Q: The target is a GntR family transcriptional regulator.

Target sequence: MIITISRDTGESPSEQVHGQLRGLITTGHLLAGDRLPSVRQLASDLGIAPGTVAKAYRLLEEDGLVTSRIGSGTRVSDAAHPVAGGIADAARVLSDTAKREGLTLADAQRVLRAIW

Starting binder: MEIEELSDEQYWYEMRLFLKRAEEDPELDRELMSAKTEEALHKVFEKFGKKYEKEGYGGFFERVRKAQ

Co-folded model of the target and the binder:
């Protein structure tokens, strides 16, 4: 598993860890039941504070992508099904935009069919 | 070879409990999500670690400091 922290992005180190792990899970590079490194091990490997990694791991738990258990560490959730991150993000943007403009789900579906 | 620091699993367990308080504390949630540097995040942990130390999380703040 390879994760890199860049100082040239606009993202915090925690956002980078969260996003890269989410990408590995949603693309299937990390599979259900796979064990993540401990928070402190990953922090040591990346040269960042353990609290930064802890925040990222907590966000992954909130996303439903990992579960944590004393004695077995943090593992990719059995409920984590691979979905390309770009498709999921695009769907969220479409849903949010449609709601702001007062479109129903049916309206959004019609628009999508028109441009497919 | 024994170290008085938390094991990696105990560190994550205690940190996880601390971070779960964000579900019940909107101020913690807002500050946690808006912290964009490691320094800002450390200050959030420091501020809210002291707040929750009174609620039975004794020693957590010091252990997190030692792990930094």
């Amino acid at each position: 598993m390879i994760i890199t922290i860049s100082r040239d992005t606009g993202e915090s180190p925690s956002e980078q860890v969260h996003g890269q792990l989410r990408g590995l899970i949603t693309t299937g590079h990390l599979l259900a039941g796979d064990r993540l490194p401990s928070v402190r091990q990953l922090a040591s490997d990346l040269g960042i504070a353990p609290g930064t990694v802890a925040k990222a791991y907590r966000l992954l738990e909130e996303d439903g992508l990992v579960t944590s258990r004393i004695g077995s560490g943090t593992r990719v959730s059995d409920a984590a099904h691979p979905v390309a991150g770009g498709i999921a993000d695009a769907a969220r943007v479409l849903s949010d935009t449609a709601k702001r403009e007062g479109l129903t789900l049916a309206d959004a579906q019609r628009v999508l069919r028109a441009i497919w | 070879m024994e170290i008085e620091e938390l094991s990696d699993e105990q560190y994550w367990y205690e940190m996880r409990l601390f971070l779960k308080r964000a579900e019940e504390d909107p101020e913690l949630d807002r500050e946690l999500m808006s912290a964009k540097t490691e320094e800002a995040l450390h200050k959030v942990f420091e501020k809210f670690g002291k707040k929750y130390e009174k609620e039975g999380y004794g020693g957590f703040f010091e252990r997190v400091r030692k792990a930094q």

A: All structures and binding effects discussed here are computed predictions, not measurements.

Q: The first mutant changes the binder's lysine 36 to leucine, phenylalanine 45 to serine and glutamine 68 to phenylalanine. What happens?

A: Lys36 forms a salt bridge with target Glu15, Phe45 rests on target Gly51, and Gln68 grazes that area. Predicted affinity falls, and the mutant cannot be placed reliably. Losing a charge pair and an aromatic contact may both contribute.

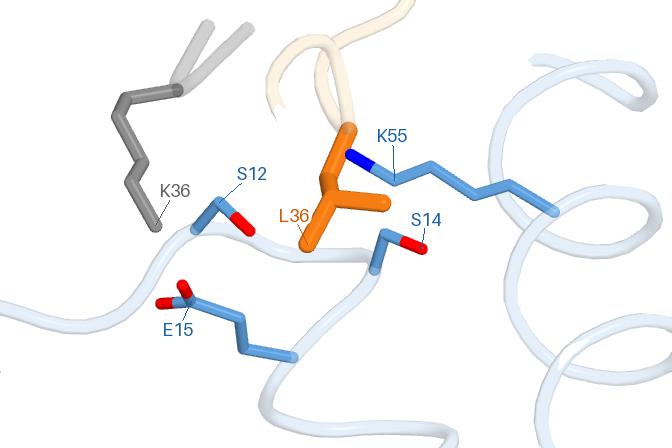
Lysine 36 to leucine is overlaid on the earlier pose, with the old side chain gray, the new one orange, and target residues including Glu15 and Lys55 blue. In every panel, a dashed line is a polar contact in that particular model; the description keeps to bonds found in a majority of the models.

Q: What about glutamate 4 to serine, glutamate 9 to aspartate, tryptophan 12 to phenylalanine and arginine 16 to lysine?

A: Glu4 has no steady partner. In helix 1, Glu9 pairs with target Arg35, Trp12 lies against target Val39, Ala54 and Tyr57, and Arg16 pairs with target Glu61. The set is predicted to be deleterious. Its pose is uncertain, so no single mutation can be blamed.

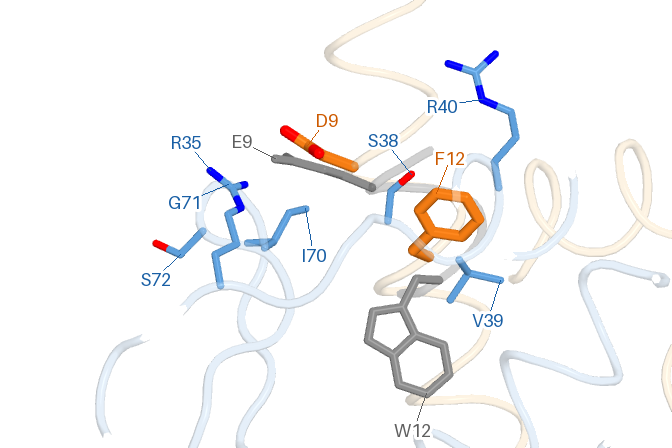
Tryptophan 12 to phenylalanine and glutamate 9 to aspartate appear with target Arg35, Val39 and Gly71.

Q: And aspartate 29 to glutamate, glycine 59 to aspartate, arginine 63 to glutamate and arginine 65 to alanine?

A: None of these residues, in helices 2 and 4, steadily touches the target. The result is a predicted loss with no dependable pose, and the contacts do not explain it.

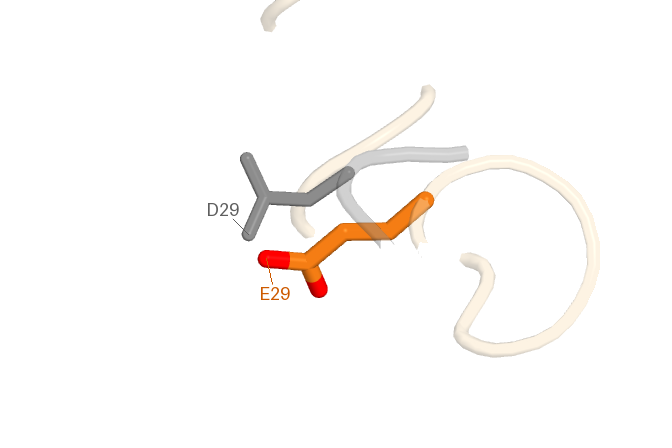
Aspartate 29 to glutamate is shown with no target residue nearby.

Q: How about leucine 6 to valine, glutamate 9 to phenylalanine, alanine 35 to isoleucine and glutamine 68 to asparagine?

A: The Leu6 and Ala35 backbones hydrogen-bond to target Arg40 and Lys55 respectively, Glu9 engages target Arg35 and Gly71, and Gln68 is peripheral. Predicted affinity falls sharply, leaving the starting design as the running best. Placement is unclear, but phenylalanine cannot replace glutamate's polar bonds, which may matter.

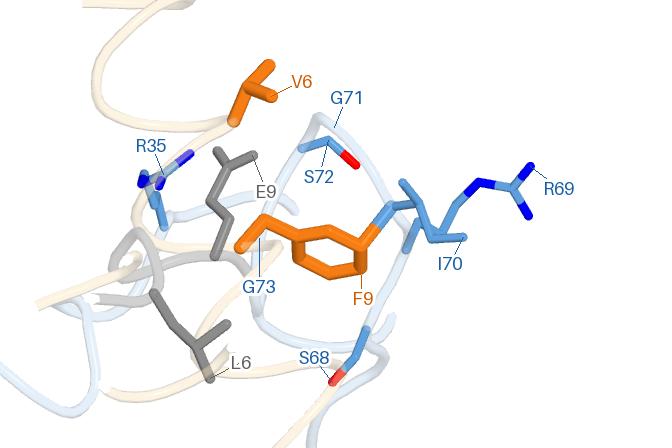
Glutamate 9 to phenylalanine and leucine 6 to valine appear with target Arg35, Ile70 and Gly71.

Q: What comes of glutamate 9 to aspartate, tryptophan 12 to tyrosine, arginine 21 to phenylalanine and aspartate 29 to tyrosine?

A: Glu9 reaches target Arg35 and Gly71, Trp12 hydrogen-bonds to target Ser68 and Thr74, and the other two lack steady contacts. There is a large predicted gain, and this becomes the running best.

The pose shifts. Asp9 hydrogen-bonds to the backbone of target Gly71, Ser72 and Gly73, a turn that seems to suit a short carboxylate. Tyr12 still covers target Val39, Ala54 and Tyr57, and bonds to target Glu61 and the Arg58 backbone. Tyr29 meets target Lys55, while Phe21 stays unengaged. The added hydrogen bonds plausibly help, though no mutation is isolated.

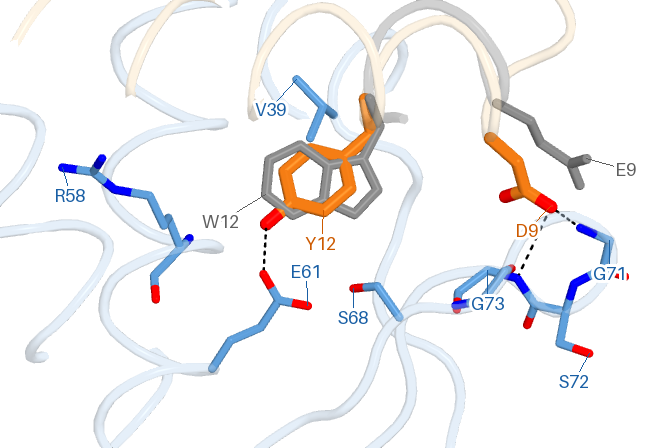
Tryptophan 12 to tyrosine and glutamate 9 to aspartate appear with target Glu61, Gly71, Ser72 and Gly73.

Q: From there, what do glutamate 14 to isoleucine, arginine 16 to lysine and valine 44 to isoleucine do?

A: Only Arg16 has a steady partner, target Glu61. Predicted affinity rises, and all three carry forward. Lys16 keeps the salt bridge and neither isoleucine engages the target. The benefit may be indirect, as the binder's Ser7 backbone now bonds to target Arg40 and its Lys36 leans on target Ile48.

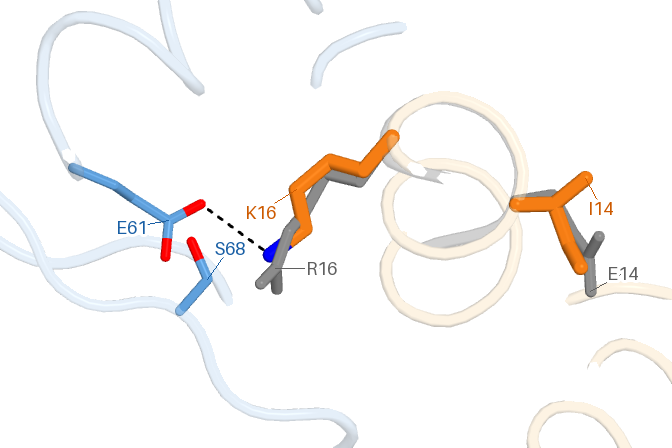
Arginine 16 to lysine and glutamate 14 to isoleucine appear with target Glu61 and Ser68.

Q: What of methionine 15 to leucine, tyrosine 29 to aspartate and lysine 36 to methionine?

A: Met15 touches target Ala54, Tyr29 bonds to target Lys55, and Lys36 meets the target loop from Gly47 to Ala49. This is predicted to be neutral, and the running best stands. Leu15 and Met36 preserve the packing and Asp29 forms a salt bridge with target Lys55, so the exchanges appear roughly equivalent.

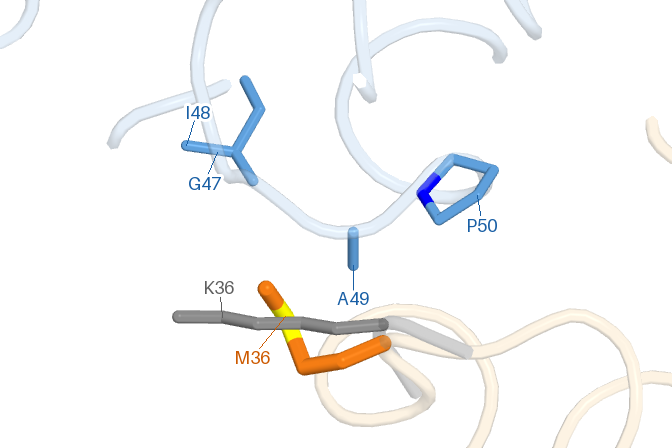
Lysine 36 to methionine is shown beside target Gly47, Ile48 and Ala49.

Q: And tyrosine 12 to phenylalanine, glutamate 23 to lysine, methionine 33 to valine and glutamate 38 to aspartate?

A: Tyr12 bonds to target Glu61, Glu23 pairs with target Arg58, Met33 covers target Gly51 and Thr52, and Glu38 brushes target Arg40. A large predicted loss follows, with the pose unresolved. Repulsion between Lys23 and target Arg58 is one possible cause.

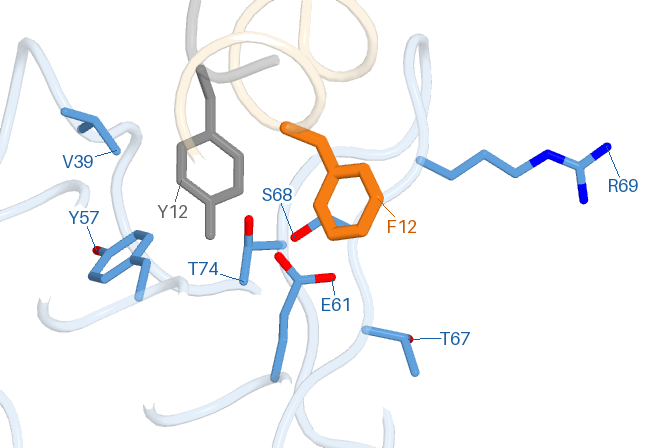
Tyrosine 12 to phenylalanine is overlaid on the earlier pose near target Val39, Tyr57 and Glu61.

Q: What if tyrosine 12 to phenylalanine comes with tyrosine 29 to glutamate, phenylalanine 48 to tyrosine and alanine 67 to leucine?

A: Tyr12 and Tyr29 bond to target Glu61 and Lys55 respectively, Ala67 touches target Ile70, and Phe48 has no partner. Predicted affinity is about unchanged, so the running best stays. Phe12 keeps the ring contacts, Glu29 pairs with target Lys55, and Leu67 still meets target Ile70. The ring at 12 probably matters more than its hydroxyl.

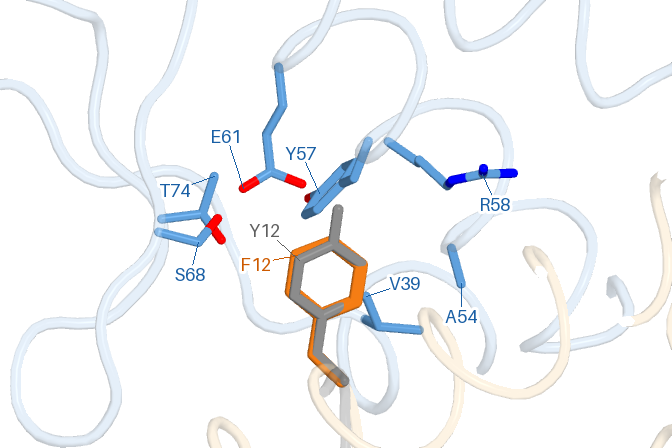
Tyrosine 12 to phenylalanine is shown among target Val39, Ala54, Tyr57 and Ser68.

Q: How do isoleucine 3 to methionine, aspartate 9 to glycine, glutamate 23 to glutamine and glutamate 38 to aspartate fare?

A: Ile3 and Glu38 skim target Arg40, Asp9 holds the target's Gly71 turn, and Glu23 pairs with target Arg58. The combination is predicted to be strongly deleterious. No reliable pose emerges, but removing the carboxylates at 9 and 23 is a likely cost.

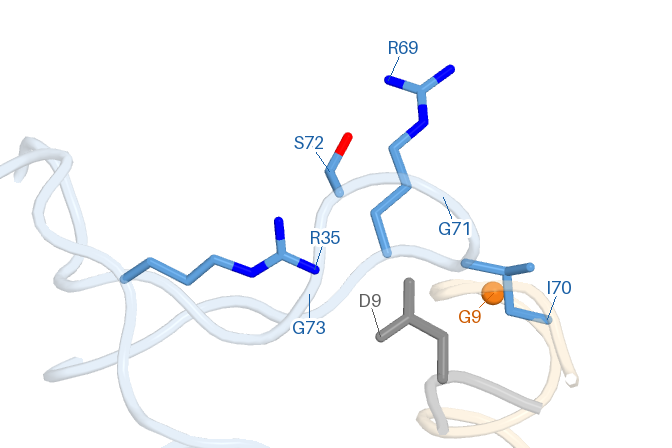
Aspartate 9 to glycine is overlaid on the earlier pose by target Gly71, Ser72 and Gly73.

Q: What about aspartate 9 to glutamate, tyrosine 12 to tryptophan and tyrosine 29 to aspartate?

A: These residues bond to the target's Gly71 turn, Glu61 and Lys55, respectively. Predicted affinity falls steeply. Glu9 bonds to target Gly71 but misses Ser72 and Gly73, and Trp12 lacks tyrosine's bonds to the target helix. Asp29 pairs with target Lys55, as in an earlier neutral mutant, so suspicion rests on the larger side chains at 9 and 12.

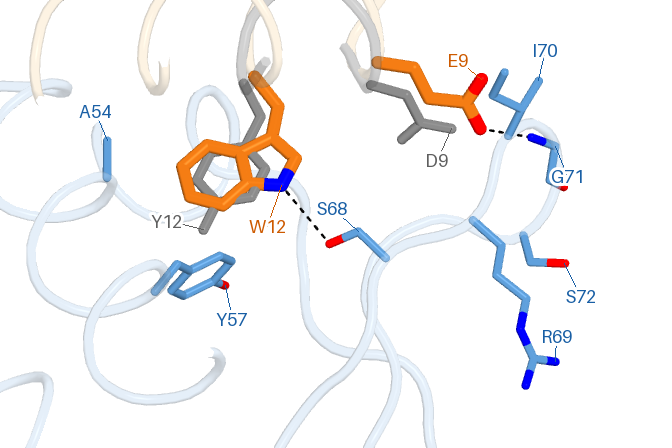
Tyrosine 12 to tryptophan and aspartate 9 to glutamate appear with target Ala54, Tyr57, Ser68 and Gly71.

Q: And tyrosine 11 to glutamine, tyrosine 12 to tryptophan and glutamate 23 to leucine?

A: Tyr11 lies against target Arg40 and Pro50, Tyr12 covers the patch around target Ala54, and Glu23 pairs with target Arg58. The predicted loss is large and the placement uncertain. A lost ring, a bulkier ring and a lost charge could each contribute.

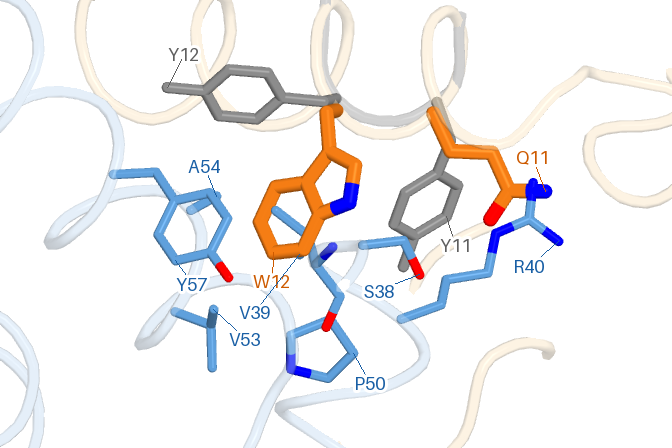
Tyrosine 12 to tryptophan and tyrosine 11 to glutamine are overlaid on the earlier pose near target Arg40, Pro50 and Ala54.

Q: What follows from leucine 6 to isoleucine, aspartate 8 to tyrosine and methionine 33 to leucine?

A: The Leu6 backbone and Asp8 carboxylate both engage target Arg40, while Met33 covers target Gly51 and Thr52. Predicted affinity falls markedly, without a trustworthy pose. Tyrosine cannot keep Asp8's salt bridge, which may be part of the reason.

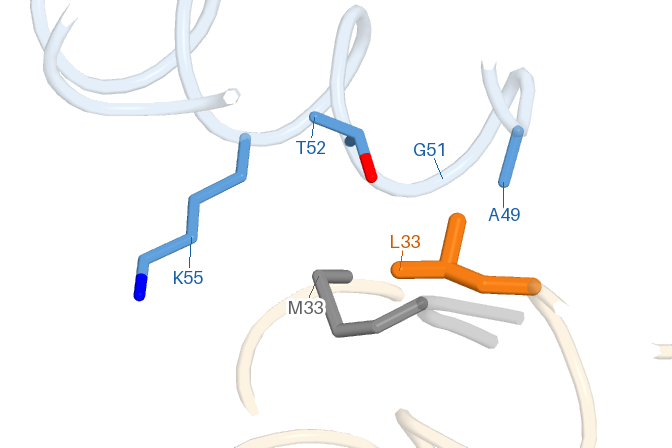
Methionine 33 to leucine is overlaid on the earlier pose beside target Gly51 and Thr52.

Q: How about glutamate 38 to aspartate, phenylalanine 61 to valine and alanine 67 to glutamine?

A: Glu38, in helix 3, just reaches target Arg40. In helix 4, Phe61 has no partner and Ala67 touches target Ile70. The mutations are predicted to be beneficial, giving a new running best. None of the new residues steadily touches the target, so contacts leave this unexplained.

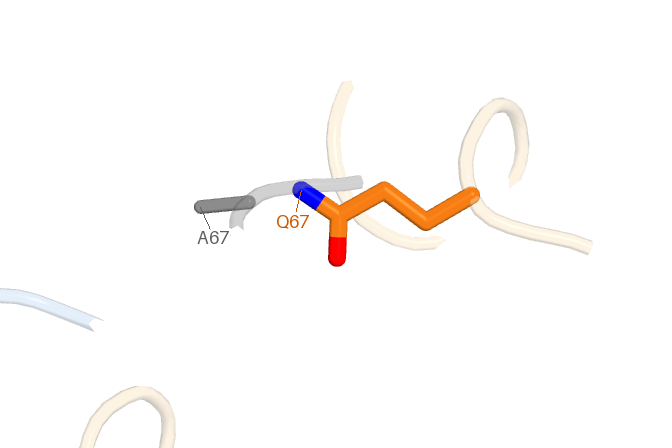
Alanine 67 to glutamine is shown with the old binder overlaid on the new pose and no target residue nearby.

Q: What do glutamate 4 to lysine, tyrosine 11 to leucine and glutamate 53 to alanine do?

A: Glu4 grazes target Arg40, Tyr11 spans target Val39, Arg40 and Pro50, and Glu53 is unengaged. They bring a predicted loss. Leu11 retains only target Arg40, suggesting that leucine is too small to span this surface. Lys4 also puts a positive charge near that arginine.

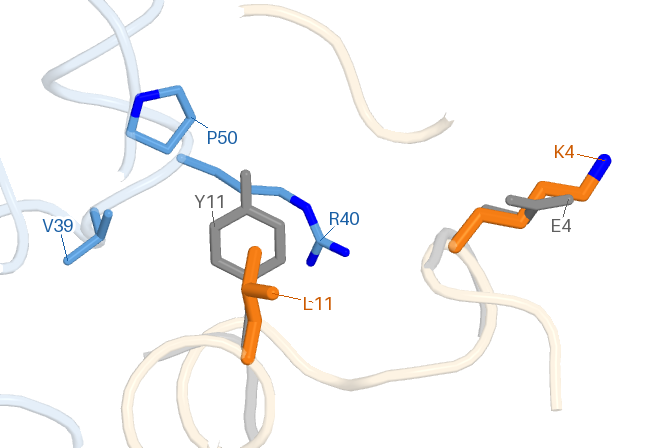
Tyrosine 11 to leucine and glutamate 4 to lysine appear with target Val39, Arg40 and Pro50.

Q: And leucine 6 to glutamine, tyrosine 11 to glutamate and methionine 33 to serine?

A: Leu6 and Tyr11 both meet target Arg40, and Met33 lies over target Gly51 and Thr52. Predicted affinity falls a long way. Glu11 gains a salt bridge with target Arg40, but the binder's opening loop loses its backbone bonds there, and Ser33 hardly reaches the target. Charge pairing apparently cannot make up for those bonds and the lost packing.

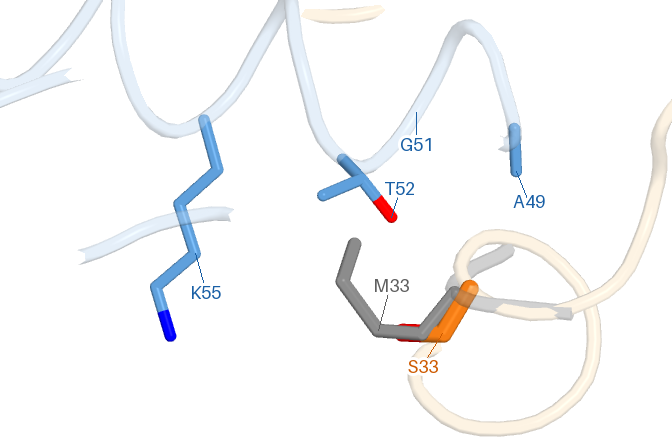
Methionine 33 to serine is shown near target Ala49, Gly51 and Thr52.

Q: What of tyrosine 11 to phenylalanine, methionine 15 to glutamate and alanine 35 to methionine?

A: All three touch target Pro50, Ala35 only lightly, and Met15 also covers target Ala54. The set is predicted to be highly deleterious, and its pose is undetermined. Placing Glu15's charge against a nonpolar patch is a plausible penalty.

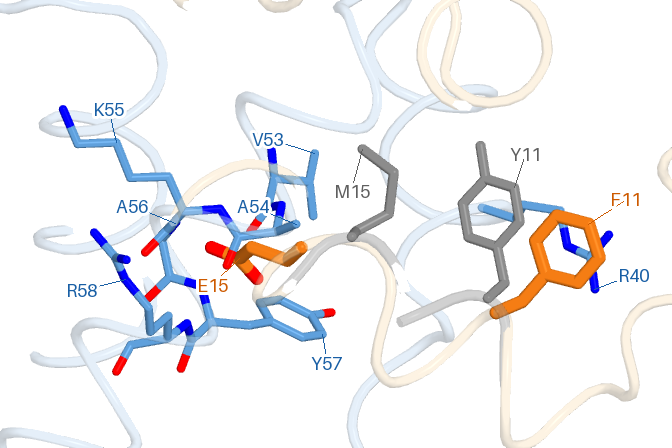
Tyrosine 11 to phenylalanine and methionine 15 to glutamate are overlaid on the earlier pose near target Arg40 and Ala54.

Q: How do serine 7 to glutamate, aspartate 8 to tryptophan, tyrosine 11 to asparagine and methionine 33 to glutamate fare?

A: Ser7, Asp8 and Tyr11 gather around target Arg40, and Met33 sits against target Gly51 and Thr52. A heavy predicted loss results. The new contacts are unclear, but the mutations probably dismantle both the salt bridge and the packing.

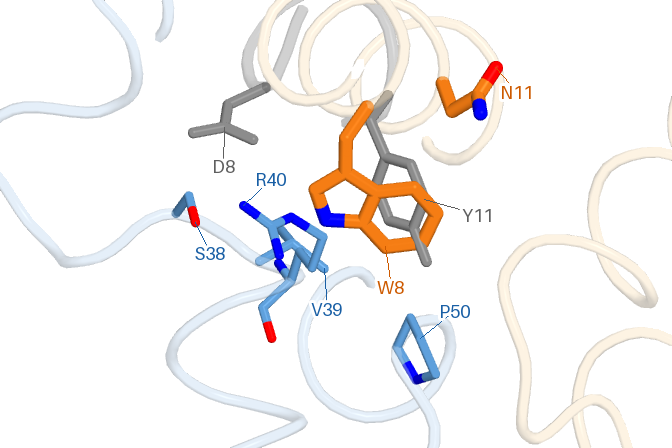
Aspartate 8 to tryptophan and tyrosine 11 to asparagine appear with target Ser38, Arg40 and Pro50.

Q: What about leucine 6 to glutamine, aspartate 9 to glutamine, methionine 15 to serine and leucine 19 to tyrosine?

A: Leu6 bonds to target Arg40, Asp9 holds the target's Gly71 turn, and Met15 and Leu19 share target Ala54. Predicted affinity falls greatly, with no settled pose. Losing Asp9's charge and reshaping the nonpolar face of helix 1 may both hurt.

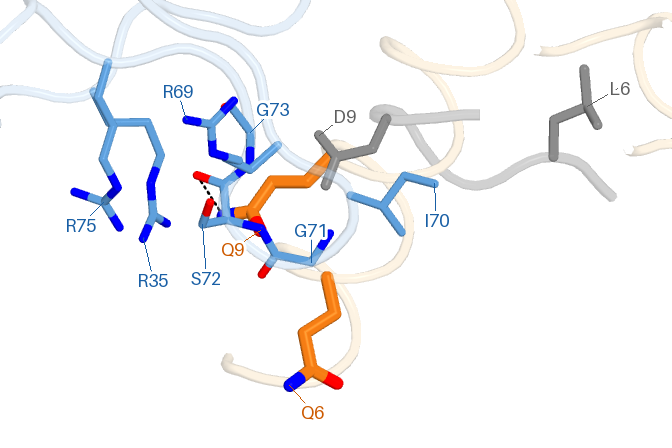
Aspartate 9 to glutamine and leucine 6 to glutamine appear with target Ile70, Gly71, Ser72 and Gly73.

Q: Which design is best overall?

A: It is the running best that adds Asp38, Val61 and Gln67 to the earlier Asp9, Tyr12, Phe21, Tyr29, Ile14, Lys16 and Ile44. Its predicted affinity is far above the start's, and its interface is modelled with confidence.

Final binder: MEIEELSDDQYYYIMKLFLKFAEEDPELYRELMSAKTDEALHKIFEKFGKKYEKEGYGGFVERVRKQQ

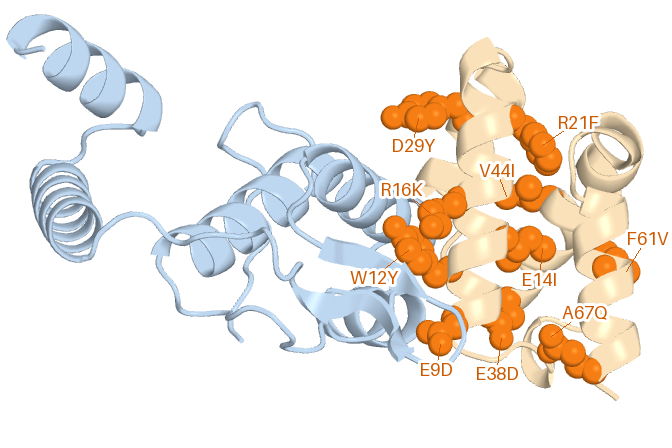
The final complex shows the target in pale blue and the binder in pale orange, with side chains that differ from the start as orange spheres.

Q: What does this target want from a binder?

A: The predictions favor an interface carried by helix 1. It places Asp8 against target Arg40, a short carboxylate at 9 in the target's Gly71 turn, tyrosine at 11 over target Val39 and Pro50, and tyrosine or phenylalanine at 12 beside target Tyr57. Nonpolar side chains at 15 and 19 cover target Ala54, while Lys16 and Glu23 complement target Glu61 and Arg58. Support comes from the opening loop's backbone at target Arg40, a partner at 29 for target Lys55, and Met33 over target Gly51 and Thr52.

They disfavor mutants that remove the acids at 8, 9 or 23, lose the ring at 11, restore tryptophan at 12, or make 15 or 33 polar. Because the mutations come in groups, each preference remains an inference.